# Side-chain swaps in an antibody Fv against a Rhodococcus NTF2 family protein

The target, a nuclear transport factor 2 family protein from an unclassified Rhodococcus, or possibly one domain of it: MNNPRAHAASRATARETVERYYELIDNGEVEAIDTFVVEHFSADSFVHRPESLRGGGRLDGLERVRRFSTSAAKHSGGPGAMRIGTVLVDPCADGWNILVELHFRIGDNWSRAMEWWTFHDGKATGIQAFYWDTAAMLAPASANVETV

The starting Fv: VH: EVQLQQSGPELVQPGASVKISCKTSGYTFKYNYRHWVKQSHGKSLEWIGGINIKTGETSYKQSFKDKATLTVDKSSSTAYMELNSLTSEDSAVYYCATNGLAYWGQGTLVTVSA VL: DILLTQSPAILSVSPGERVSFSCRASQSIDDSLHWFQQRINGSPRLLIEYADELESGIPSRFSGSGSGTDFTLTINSVESEDIADYYCQQRSPYLRTFGSGTKLEIK

Here is the predicted structure of the unmutated complex.
């Protein structure tokens, strides 16, 4: 990207994609996020979560990214249960690295994560999640009234 | 619980149009889509299209793009499907349903008299 | 388009028996296969999402399995209220396709 305006627009577009993704989850937009992923993620994109979590590890390909994303929206705690903090945008060869500070509710408590997004050719190519406290995410006490 | 109430049965002549409503009541968080499904007598279900009731954004199965028009009245949370240029092949029960087809209306029988 | 083939067209079983419904996709759909029940004169009812996720309020005698192209809905012990047509459905971007259905009859 050698055109300063095209480069700046590409950066803004990548950042808007990240912000919209979390907004769709927070609003419980199960179907909108599914089509959003198809439109904005590459076919070989991935989500990588800690292996210790249920369904953790690397989820490769658009179908699995769609499934992960719709599940996240389906299990949203409602508007305001997920909040973006700091967003860092840094260039790489043909795209962007975007690091997102994420705050989210587990039961009555707040937790946090860093999520590392990569973009290439205007599409999201991956998300790697780093949770501050994976033990809190494994604990059944915060979801002990739920059947699943 | 989300509940969907559809308008009543329609008996219409060939070439006419019909507009079916789908009004939503109850808790609607996460249920922003209304899908429409056709079921001819003794046959399987056929997806027609869907509309987001917050944004008005639509999607259609290709075979229904010239047959069906989906609209929404955002203030009343009511979705509509208009079927045009009716033929006997359009006689069916038409359902509305939410995201993932999780909740369904009672169905609207459309009969196109020859 | 993705075709869903359901077999058999009719299952006839006695109360209390275990019954299985088959759905085959013409190409891999990973786990994006969903099951619906429709009783006579009723609206369709979602039973299972994503091959094996039982919907809230659905009896535990219902279960699903499979991935890729071959999927199964199982009723562990059939009850009279289970008399219905059963449909599989795939969910791809901007398209939902239903199978032709399997009718469950009780002897």
């Amino acid at each position: 990207m050698n055109n300063p305006r095209a480069h700046a627009a590409s950066r803004a577009t990548a950042r808007e994609t990240v912000e919209r993704y979390y907004e769709l989850i927070d609003n419980g937009e199960v179907e909108a996020i599914d089509t959003f992923v198809v439109e904005h993620f590459s076919a070989d994109s991935f989500v990588h979560r800690p292996e210790s979590l249920r369904g953790g590890g690397r989820l490769d390909g658009l179908e699995r990214v769609r499934r992960f994303s719709t599940s996240a929206a389906k299990h949203s705690g409602g508007p305001g249960a997920m909040r973006i903090g700091t967003v860092l945008v840094d260039p790489c060869a043909d795209g962007w690295n975007i690091l997102v500070e994420l705050h989210f509710r587990i039961g009555d408590n707040w937790s946090r994560a860093m999520e590392w997004w990569t973009f290439h050719d205007g599409k999201a190519t991956g998300i790697q999640a780093f949770y501050w406290d994976t033990a809190a995410m494994l604990a059944p006490a915060s979801a002990n009234v739920e059947t699943v | 619980e989300v509940q969907l109430q559809q308008s009543g049965p329609e008996l219409v002549q060939p070439g006419a149009s019909v507009k079916i409503s789908c009004k939503t009541s109850g808790y609607t968080f996460k249920y922003n889509y209304r899908h429409w499904v056709k079921q001819s007598h003794g046959k399987s279900l056929e997806w027609i299209g869907g509309i987001n009731i917050k944004t008005g954004e639509t999607s259609y199965k290709q075979s229904f793009k010239d047959k069906a028009t989906l609209t929404v009245d955002k203030s009343s949370s009511t979705a509509y499907m208009e079927l045009n240029s009716l033929t006997s092949e359009d006689s069916a029960v038409y359902y509305c349903a939410t995201n993932g087809l999780a909740y369904w209306g009672q169905g609207t029988l459309v009969t196109v008299s020859a | 388009d993705i075709l869903l083939t359901q077999s058999p067209a009719i299952l006839s079983v006695s109360p209390g028996e275990r019954v299985s419904f088959s759905c085959r996709a013409s190409q891999s759909i990973d786990d994006s296969l969903h099951w619906f029940q429709q009783r006579i004169n009723g609206s369709p009812r979602l039973l299972i999402e994503y091959a094996d996720e039982l919907e809230s309020g659905i009896p535990s005698r219902f279960s699903g399995s499979g991935s890729g192209t071959d999927f199964t809905l199982t009723i562990n012990s059939v009850e009279s209220e289970d008399i219905a047509d059963y449909y599989c459905q795939q969910r791809s971007p901007y398209l939902r396709t239903f199978g032709s259905g399997t009718k469950l009859e009780i002897k």

The site is largely helical, with acidic Glu29 and Glu31 facing mainly the heavy chain (HC) and basic Arg64, Arg66, Arg67 and Lys74 facing mainly the light chain (LC). Numbering is sequential along each chain, and residues without an HC or LC label are the target's.

All structures and outcomes here are computed, so every judgement of binding is a prediction rather than a measurement. Each step is compared with the parent, the best design so far.

## Step 1

Tyrosine goes in place of HC Lys30, tryptophan in place of HC Tyr33 and glutamate in place of LC Arg91. The lysine lies against Gly28 and hydrogen-bonds to the Lys74 backbone, HC Tyr33 rests on Glu31, and the arginine grazes Arg66.

By the score, the variant is far inferior. It has no reliable pose, so its contacts are unknown, but two bulkier rings may crowd the HC edge.

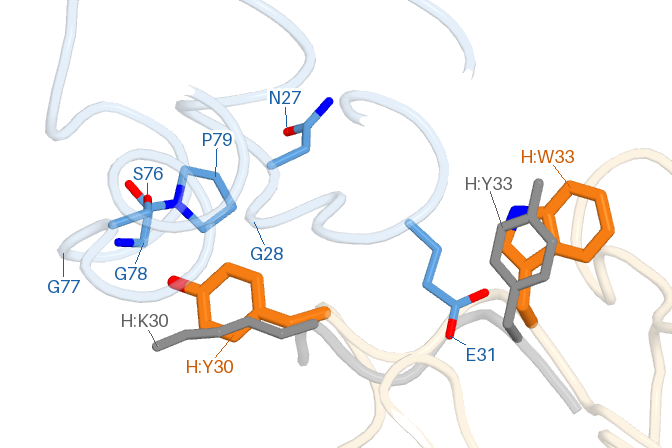
HC Tyr30 and HC Trp33 overlaid on the parent's pose near Gly28 and Glu31, with old side chains gray, new ones orange and target residues blue. The close-ups each come from a single predicted structure, whose polar contacts are dashed; the text counts only contacts that most of the models share.

## Step 2

Histidine stands in place of HC Asn32, which hydrogen-bonds to Glu29, and arginine in place of LC Ser32, which has no stable contact.

The score puts this pair far below the parent, and its placement is uncertain. A long cation may be unwelcome near Arg66.

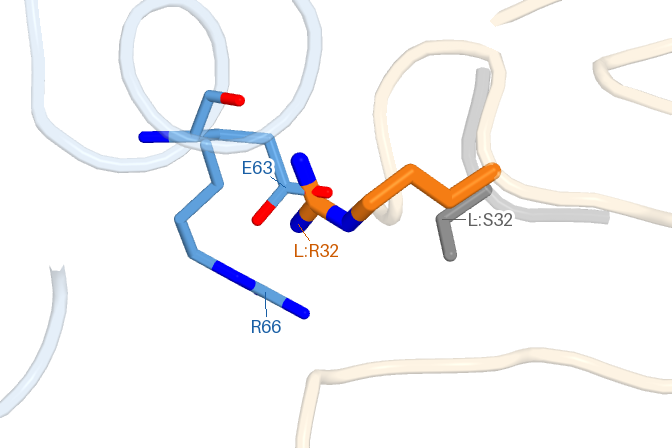
LC Arg32 overlaid on the parent's pose, with Glu63 and Arg66.

## Step 3

This step puts glutamate in place of HC Asn52, which brushes Glu29, and arginine in place of LC Glu53, a salt-bridge partner of Arg67.

The result is greatly inferior by the score, with no dependable pose. Both swaps bring like charges together, so repulsion is plausible.

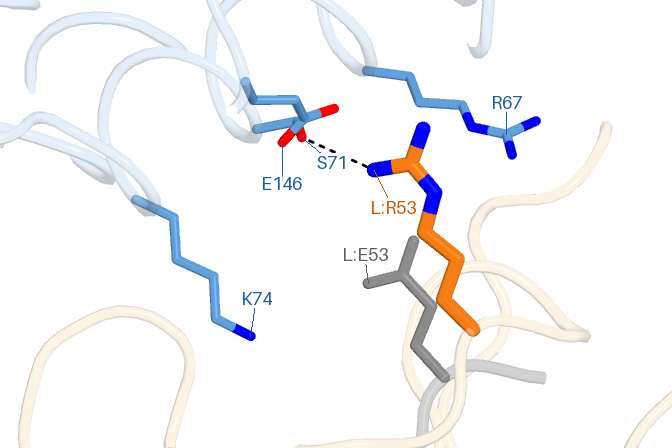
Arginine in place of LC Glu53, with Arg67 and Lys74.

## Step 4

Leucine in place of LC Pro93 accompanies serine in place of LC Tyr94. The proline sits against Val38 and Arg66, and the tyrosine against Thr35.

The parent is far superior by the score. The variant cannot be placed reliably, perhaps because CDR-L3 loses both a rigid residue and a broad packing surface.

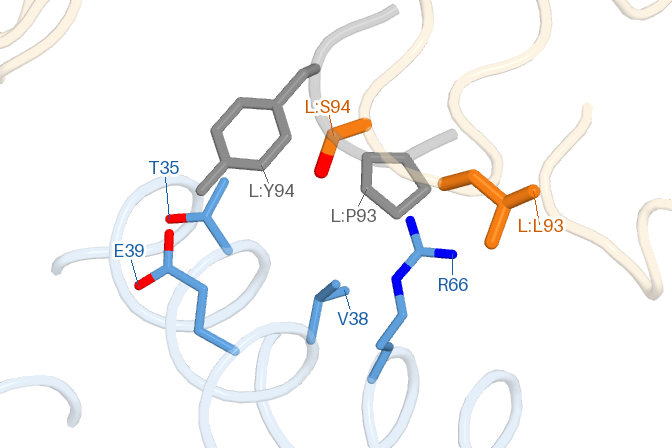
LC Leu93 and LC Ser94 overlaid on the parent's pose, with Thr35, Val38 and Arg66.

## Step 5

Alanine goes in place of HC Lys54, at the fringe of Glu29, and leucine in place of LC Tyr94, which covers Thr35.

Again the design is much inferior by the score, without a clear pose. Leucine may be a poor substitute for a flat ring, though the lost positive charge could also matter.

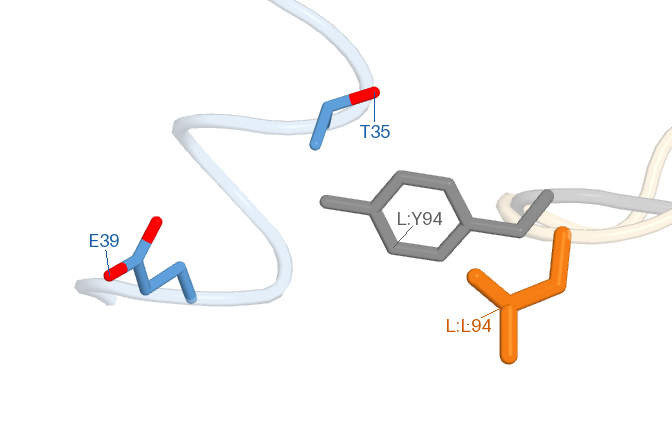
Leucine in place of LC Tyr94, with Thr35 and Glu39.

## Step 6

The swaps are histidine in place of LC Ser32, which makes no lasting contact, and tyrosine in place of LC Arg91, which just reaches Arg66.

The variant is inferior by the score, plainly but less severely than its predecessors. Its pose is unresolved, and two new rings near Arg66 may be hard to accommodate.

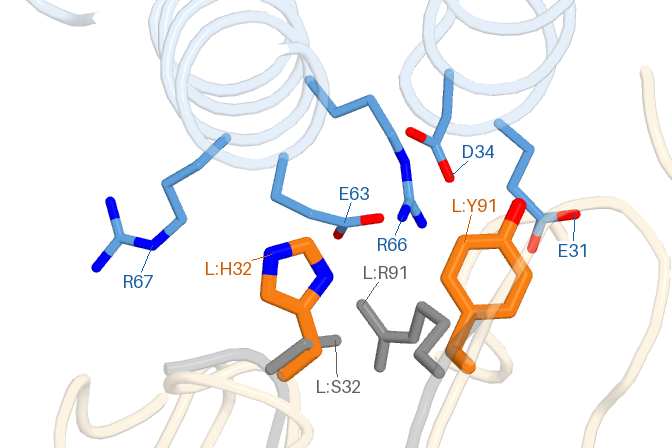
LC His32 and LC Tyr91, with Glu63, Arg66 and Arg67.

## Step 7

Tryptophan in place of HC Tyr33 joins methionine in place of LC Glu55 and alanine in place of LC Tyr94. The tyrosines contact Glu31 and Thr35 respectively, and the glutamate pairs with Lys74.

The score ranks the trio far inferior. No trustworthy pose emerges, and the cost may be shared between altered packing and a removed ion pair.

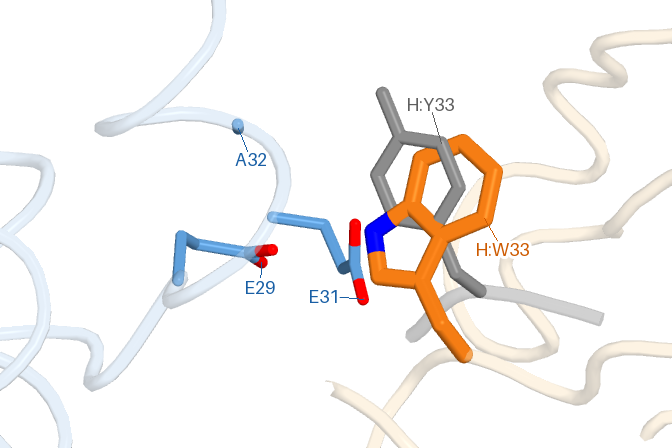
Tryptophan in place of HC Tyr33, with Glu29 and Glu31.

## Step 8

Here arginine stands in place of HC Asn32, glutamate in place of HC Asn99 and asparagine in place of LC Arg96. The first original residue hydrogen-bonds to Glu29, the second lies against Glu31, and the third forms a salt bridge with Glu31.

By the score the parent is superior by a wide margin. The variant's contacts are undetermined, but adding an acid beside Glu31 while removing a countercharge is probably unfavorable.

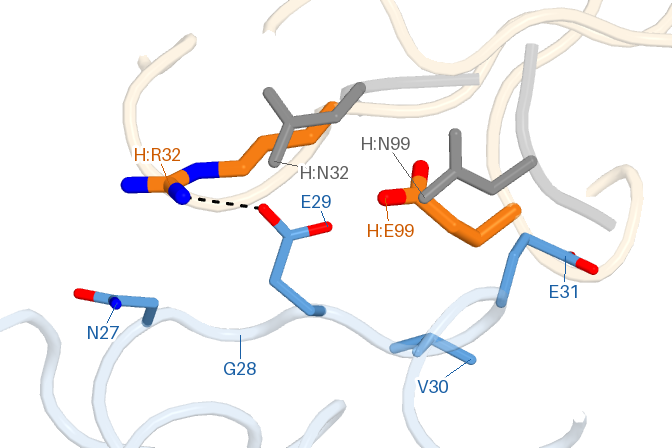
HC Arg32 and HC Glu99, with Gly28, Glu29 and Glu31.

## Step 9

Arginine goes in place of LC Asp30 and lysine in place of the framework residue LC Glu49. These acids form salt bridges with Arg64 and Lys74 respectively.

The design proves far inferior by the score and finds no convincing pose. Two attractions have probably become repulsions.

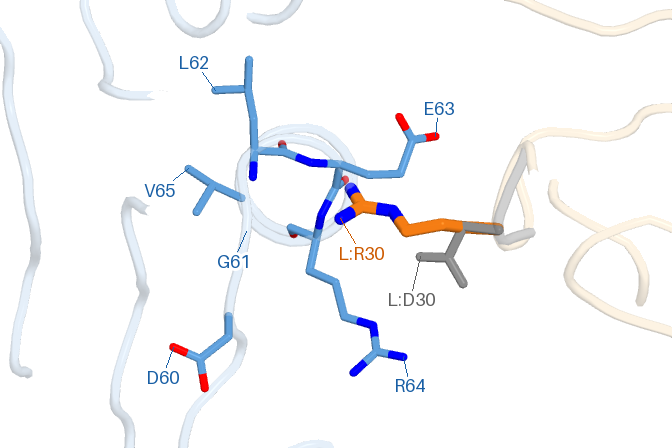
LC Arg30 overlaid on the parent's pose, with Glu63 and Arg64.

## Step 10

This variant carries glutamate in place of LC Asp30, phenylalanine in place of LC Tyr50 and isoleucine in place of LC Arg96. The aspartate pairs with Arg64 and the arginine with Glu31, while the tyrosine rests on Arg67 and hydrogen-bonds to Thr70.

It is markedly inferior by the score, with no secure placement. Isoleucine near the charged Glu31 is the most drastic change, but its effect cannot be separated from the others.

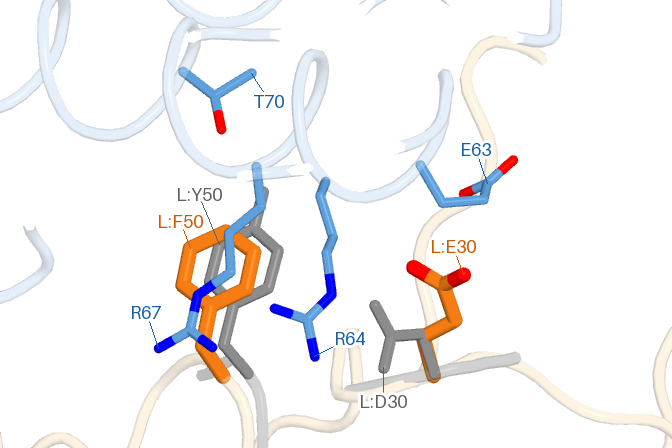
LC Glu30 and LC Phe50, with Arg64, Arg67 and Thr70.

## Step 11

Lysine stands in place of HC Tyr33, tyrosine in place of LC Asp31 and aspartate in place of LC Tyr50. HC Tyr33 contacts Glu31, LC Asp31 pairs with Arg67, and LC Tyr50 touches Arg67 and Thr70.

The score leaves this design far behind the parent, and its pose is doubtful. The new charges look complementary, but apparently cannot compensate for the rings and salt bridge removed.

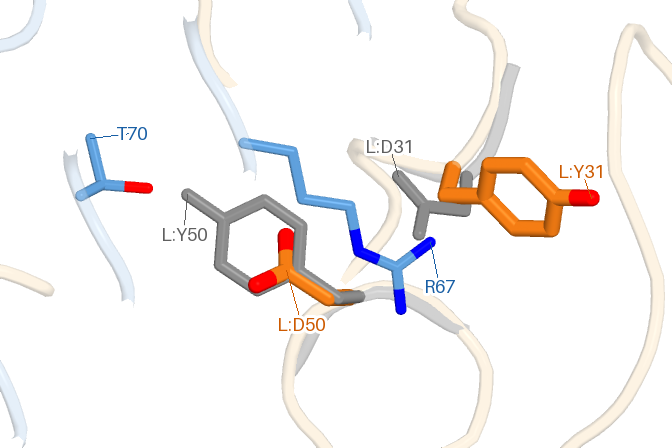
LC Asp50 and LC Tyr31, with Arg67 and Thr70.

## Step 12

Aspartate goes in place of HC Tyr33, beside Glu31, and in place of LC Glu49, a partner of Lys74. Lysine goes in place of LC Tyr50, which lies on Arg67 and bonds to Thr70.

The outcome is far inferior by the score, again without a reliable pose. Trading both rings for charges that match their target neighbors probably sacrifices packing and adds repulsion.

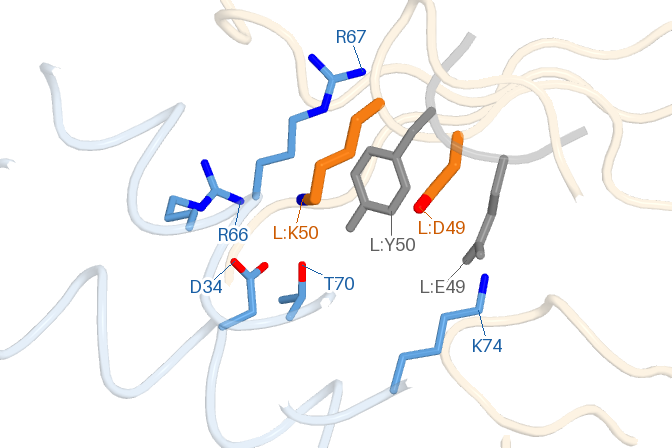
LC Lys50 and LC Asp49, with Arg67, Thr70 and Lys74.

## Step 13

The swaps are phenylalanine in place of HC Ile53, aspartate in place of HC Gly56 and aspartate in place of LC Glu53. Neither HC residue has a persistent contact, while the glutamate pairs with Arg67.

This design is far superior by the score and becomes the parent, with all three swaps carried forward.

Both HC positions still lack stable contacts. The shorter LC Asp53 only grazes Arg67, and neighboring LC Asp52 takes over the salt bridge. HC Asn99 gains a hydrogen bond to the Gly28 backbone, while HC Phe29 loses its packing on Asn27 and LC Arg96 its salt bridge to Glu31. The interface may have settled into a better arrangement, but these contacts do not explain so large a gain or identify the swap responsible.

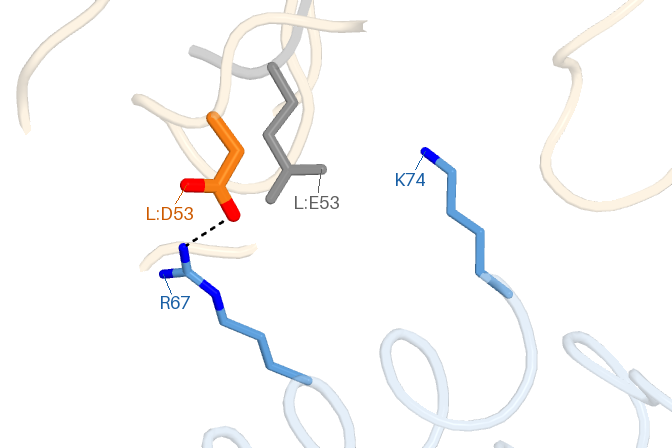
Aspartate in place of LC Glu53, with Arg67 and Lys74.

## Step 14

Arginine stands in place of HC Lys54, glycine in place of HC Ala102 and glutamate in place of LC Arg91. The lysine skims Asn27 and Glu29, the alanine has no regular contact, and LC Arg91 now makes a backbone hydrogen bond with Arg66.

Against the new parent, the variant is greatly inferior by the score and has no clear pose. Glycine may loosen CDR-H3, or the charge reversal may unsettle CDR-L3.

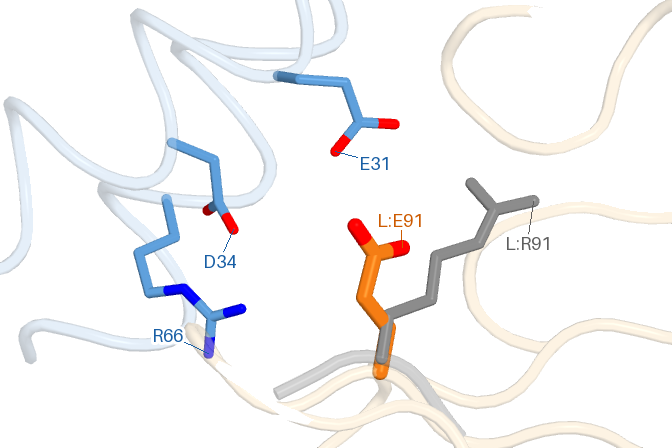
Glutamate in place of LC Arg91, with Glu31, Asp34 and Arg66.

## Step 15

Asparagine goes in place of LC Ser32, still without a firm contact, and phenylalanine in place of LC Tyr50, which packs against Arg67 and hydrogen-bonds to Thr70.

The pair is clearly superior by the score, and both swaps pass into the parent.

LC Asn32 lightly touches Glu63 and Arg66, while LC Phe50 keeps the Arg67 packing without the Thr70 bond. The ring thus seems more important than its hydroxyl, and the loss in step 10 may stem from the accompanying swaps. Asparagine may fit where the larger arginine and histidine do not, although neither swap is tested alone.

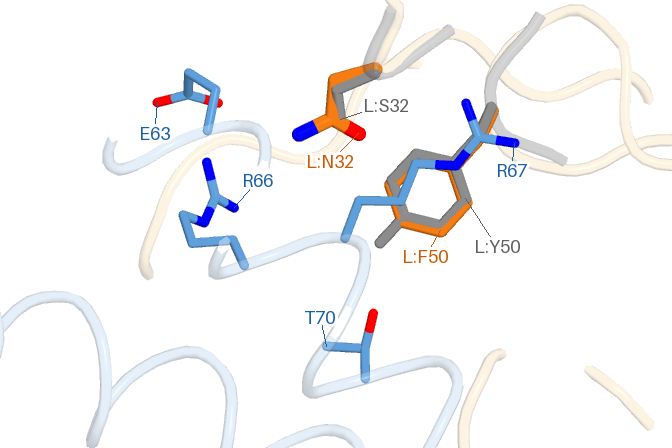
LC Phe50 and LC Asn32, with Glu63, Arg66, Arg67 and Thr70.

## Step 16

Proline stands in place of HC Asn32, tyrosine in place of LC Phe50 and tyrosine in place of LC Arg96. The asparagine and arginine now only brush Glu29 and Glu31 respectively, and the phenylalanine lies on Arg67.

By the score this variant is far inferior, and it cannot be positioned with confidence. Earlier parents tolerate LC Tyr50, so likelier causes are proline distorting CDR-H1 or a ring crowding LC position 96.

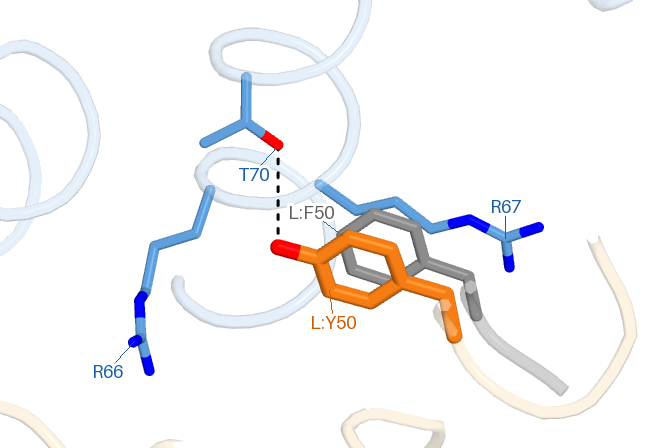
Tyrosine in place of LC Phe50, with Arg66, Arg67 and Thr70.

## What the predictions favor

The best design comes from step 15 and carries HC Phe53, HC Asp56, LC Asn32, LC Phe50 and LC Asp53. It is far superior to the start by the score, and its predicted interface is moderately confident.

Its sequence: VH: EVQLQQSGPELVQPGASVKISCKTSGYTFKYNYRHWVKQSHGKSLEWIGGINFKTDETSYKQSFKDKATLTVDKSSSTAYMELNSLTSEDSAVYYCATNGLAYWGQGTLVTVSA VL: DILLTQSPAILSVSPGERVSFSCRASQSIDDNLHWFQQRINGSPRLLIEFADDLESGIPSRFSGSGSGTDFTLTINSVESEDIADYYCQQRSPYLRTFGSGTKLEIK

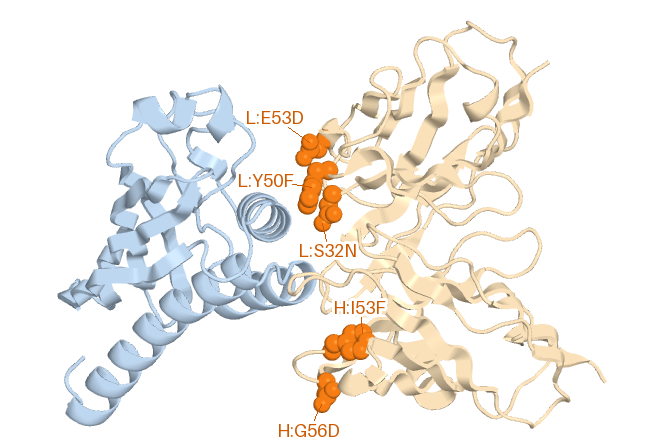
The final complex, with the target pale blue, the binder pale orange and side chains that differ from the start as orange spheres.

The predictions favor LC acids opposite the target's basic residues: LC Asp30 and LC Asp31 at Arg64, LC Asp31 and LC Asp52 at Arg67, and LC Glu49 and LC Glu55 at Lys74. They also favor an aromatic ring at LC 50 against Arg67 and a modest polar residue at LC 32. LC Pro93 covers Val38 and Arg66, and LC Tyr94 packs against Thr35 and hydrogen-bonds to Glu39.

The HC supplies mainly packing and hydrogen bonds. Glu31 is held by HC Tyr33, HC His35 and the HC Gly100 backbone, and Glu29 by HC Asn52. HC Asn99 and HC Lys30 bond to the backbones of Gly28 and Lys74, while HC Phe29 rests on Pro79.

Because every step combines swaps, the cautions are provisional. The predictions disfavor placing like charges face to face, trading the contacting rings for small or charged residues, and replacing HC Asn32, HC Tyr33, LC Arg91, LC Tyr94 or LC Arg96 with any of the side chains tried.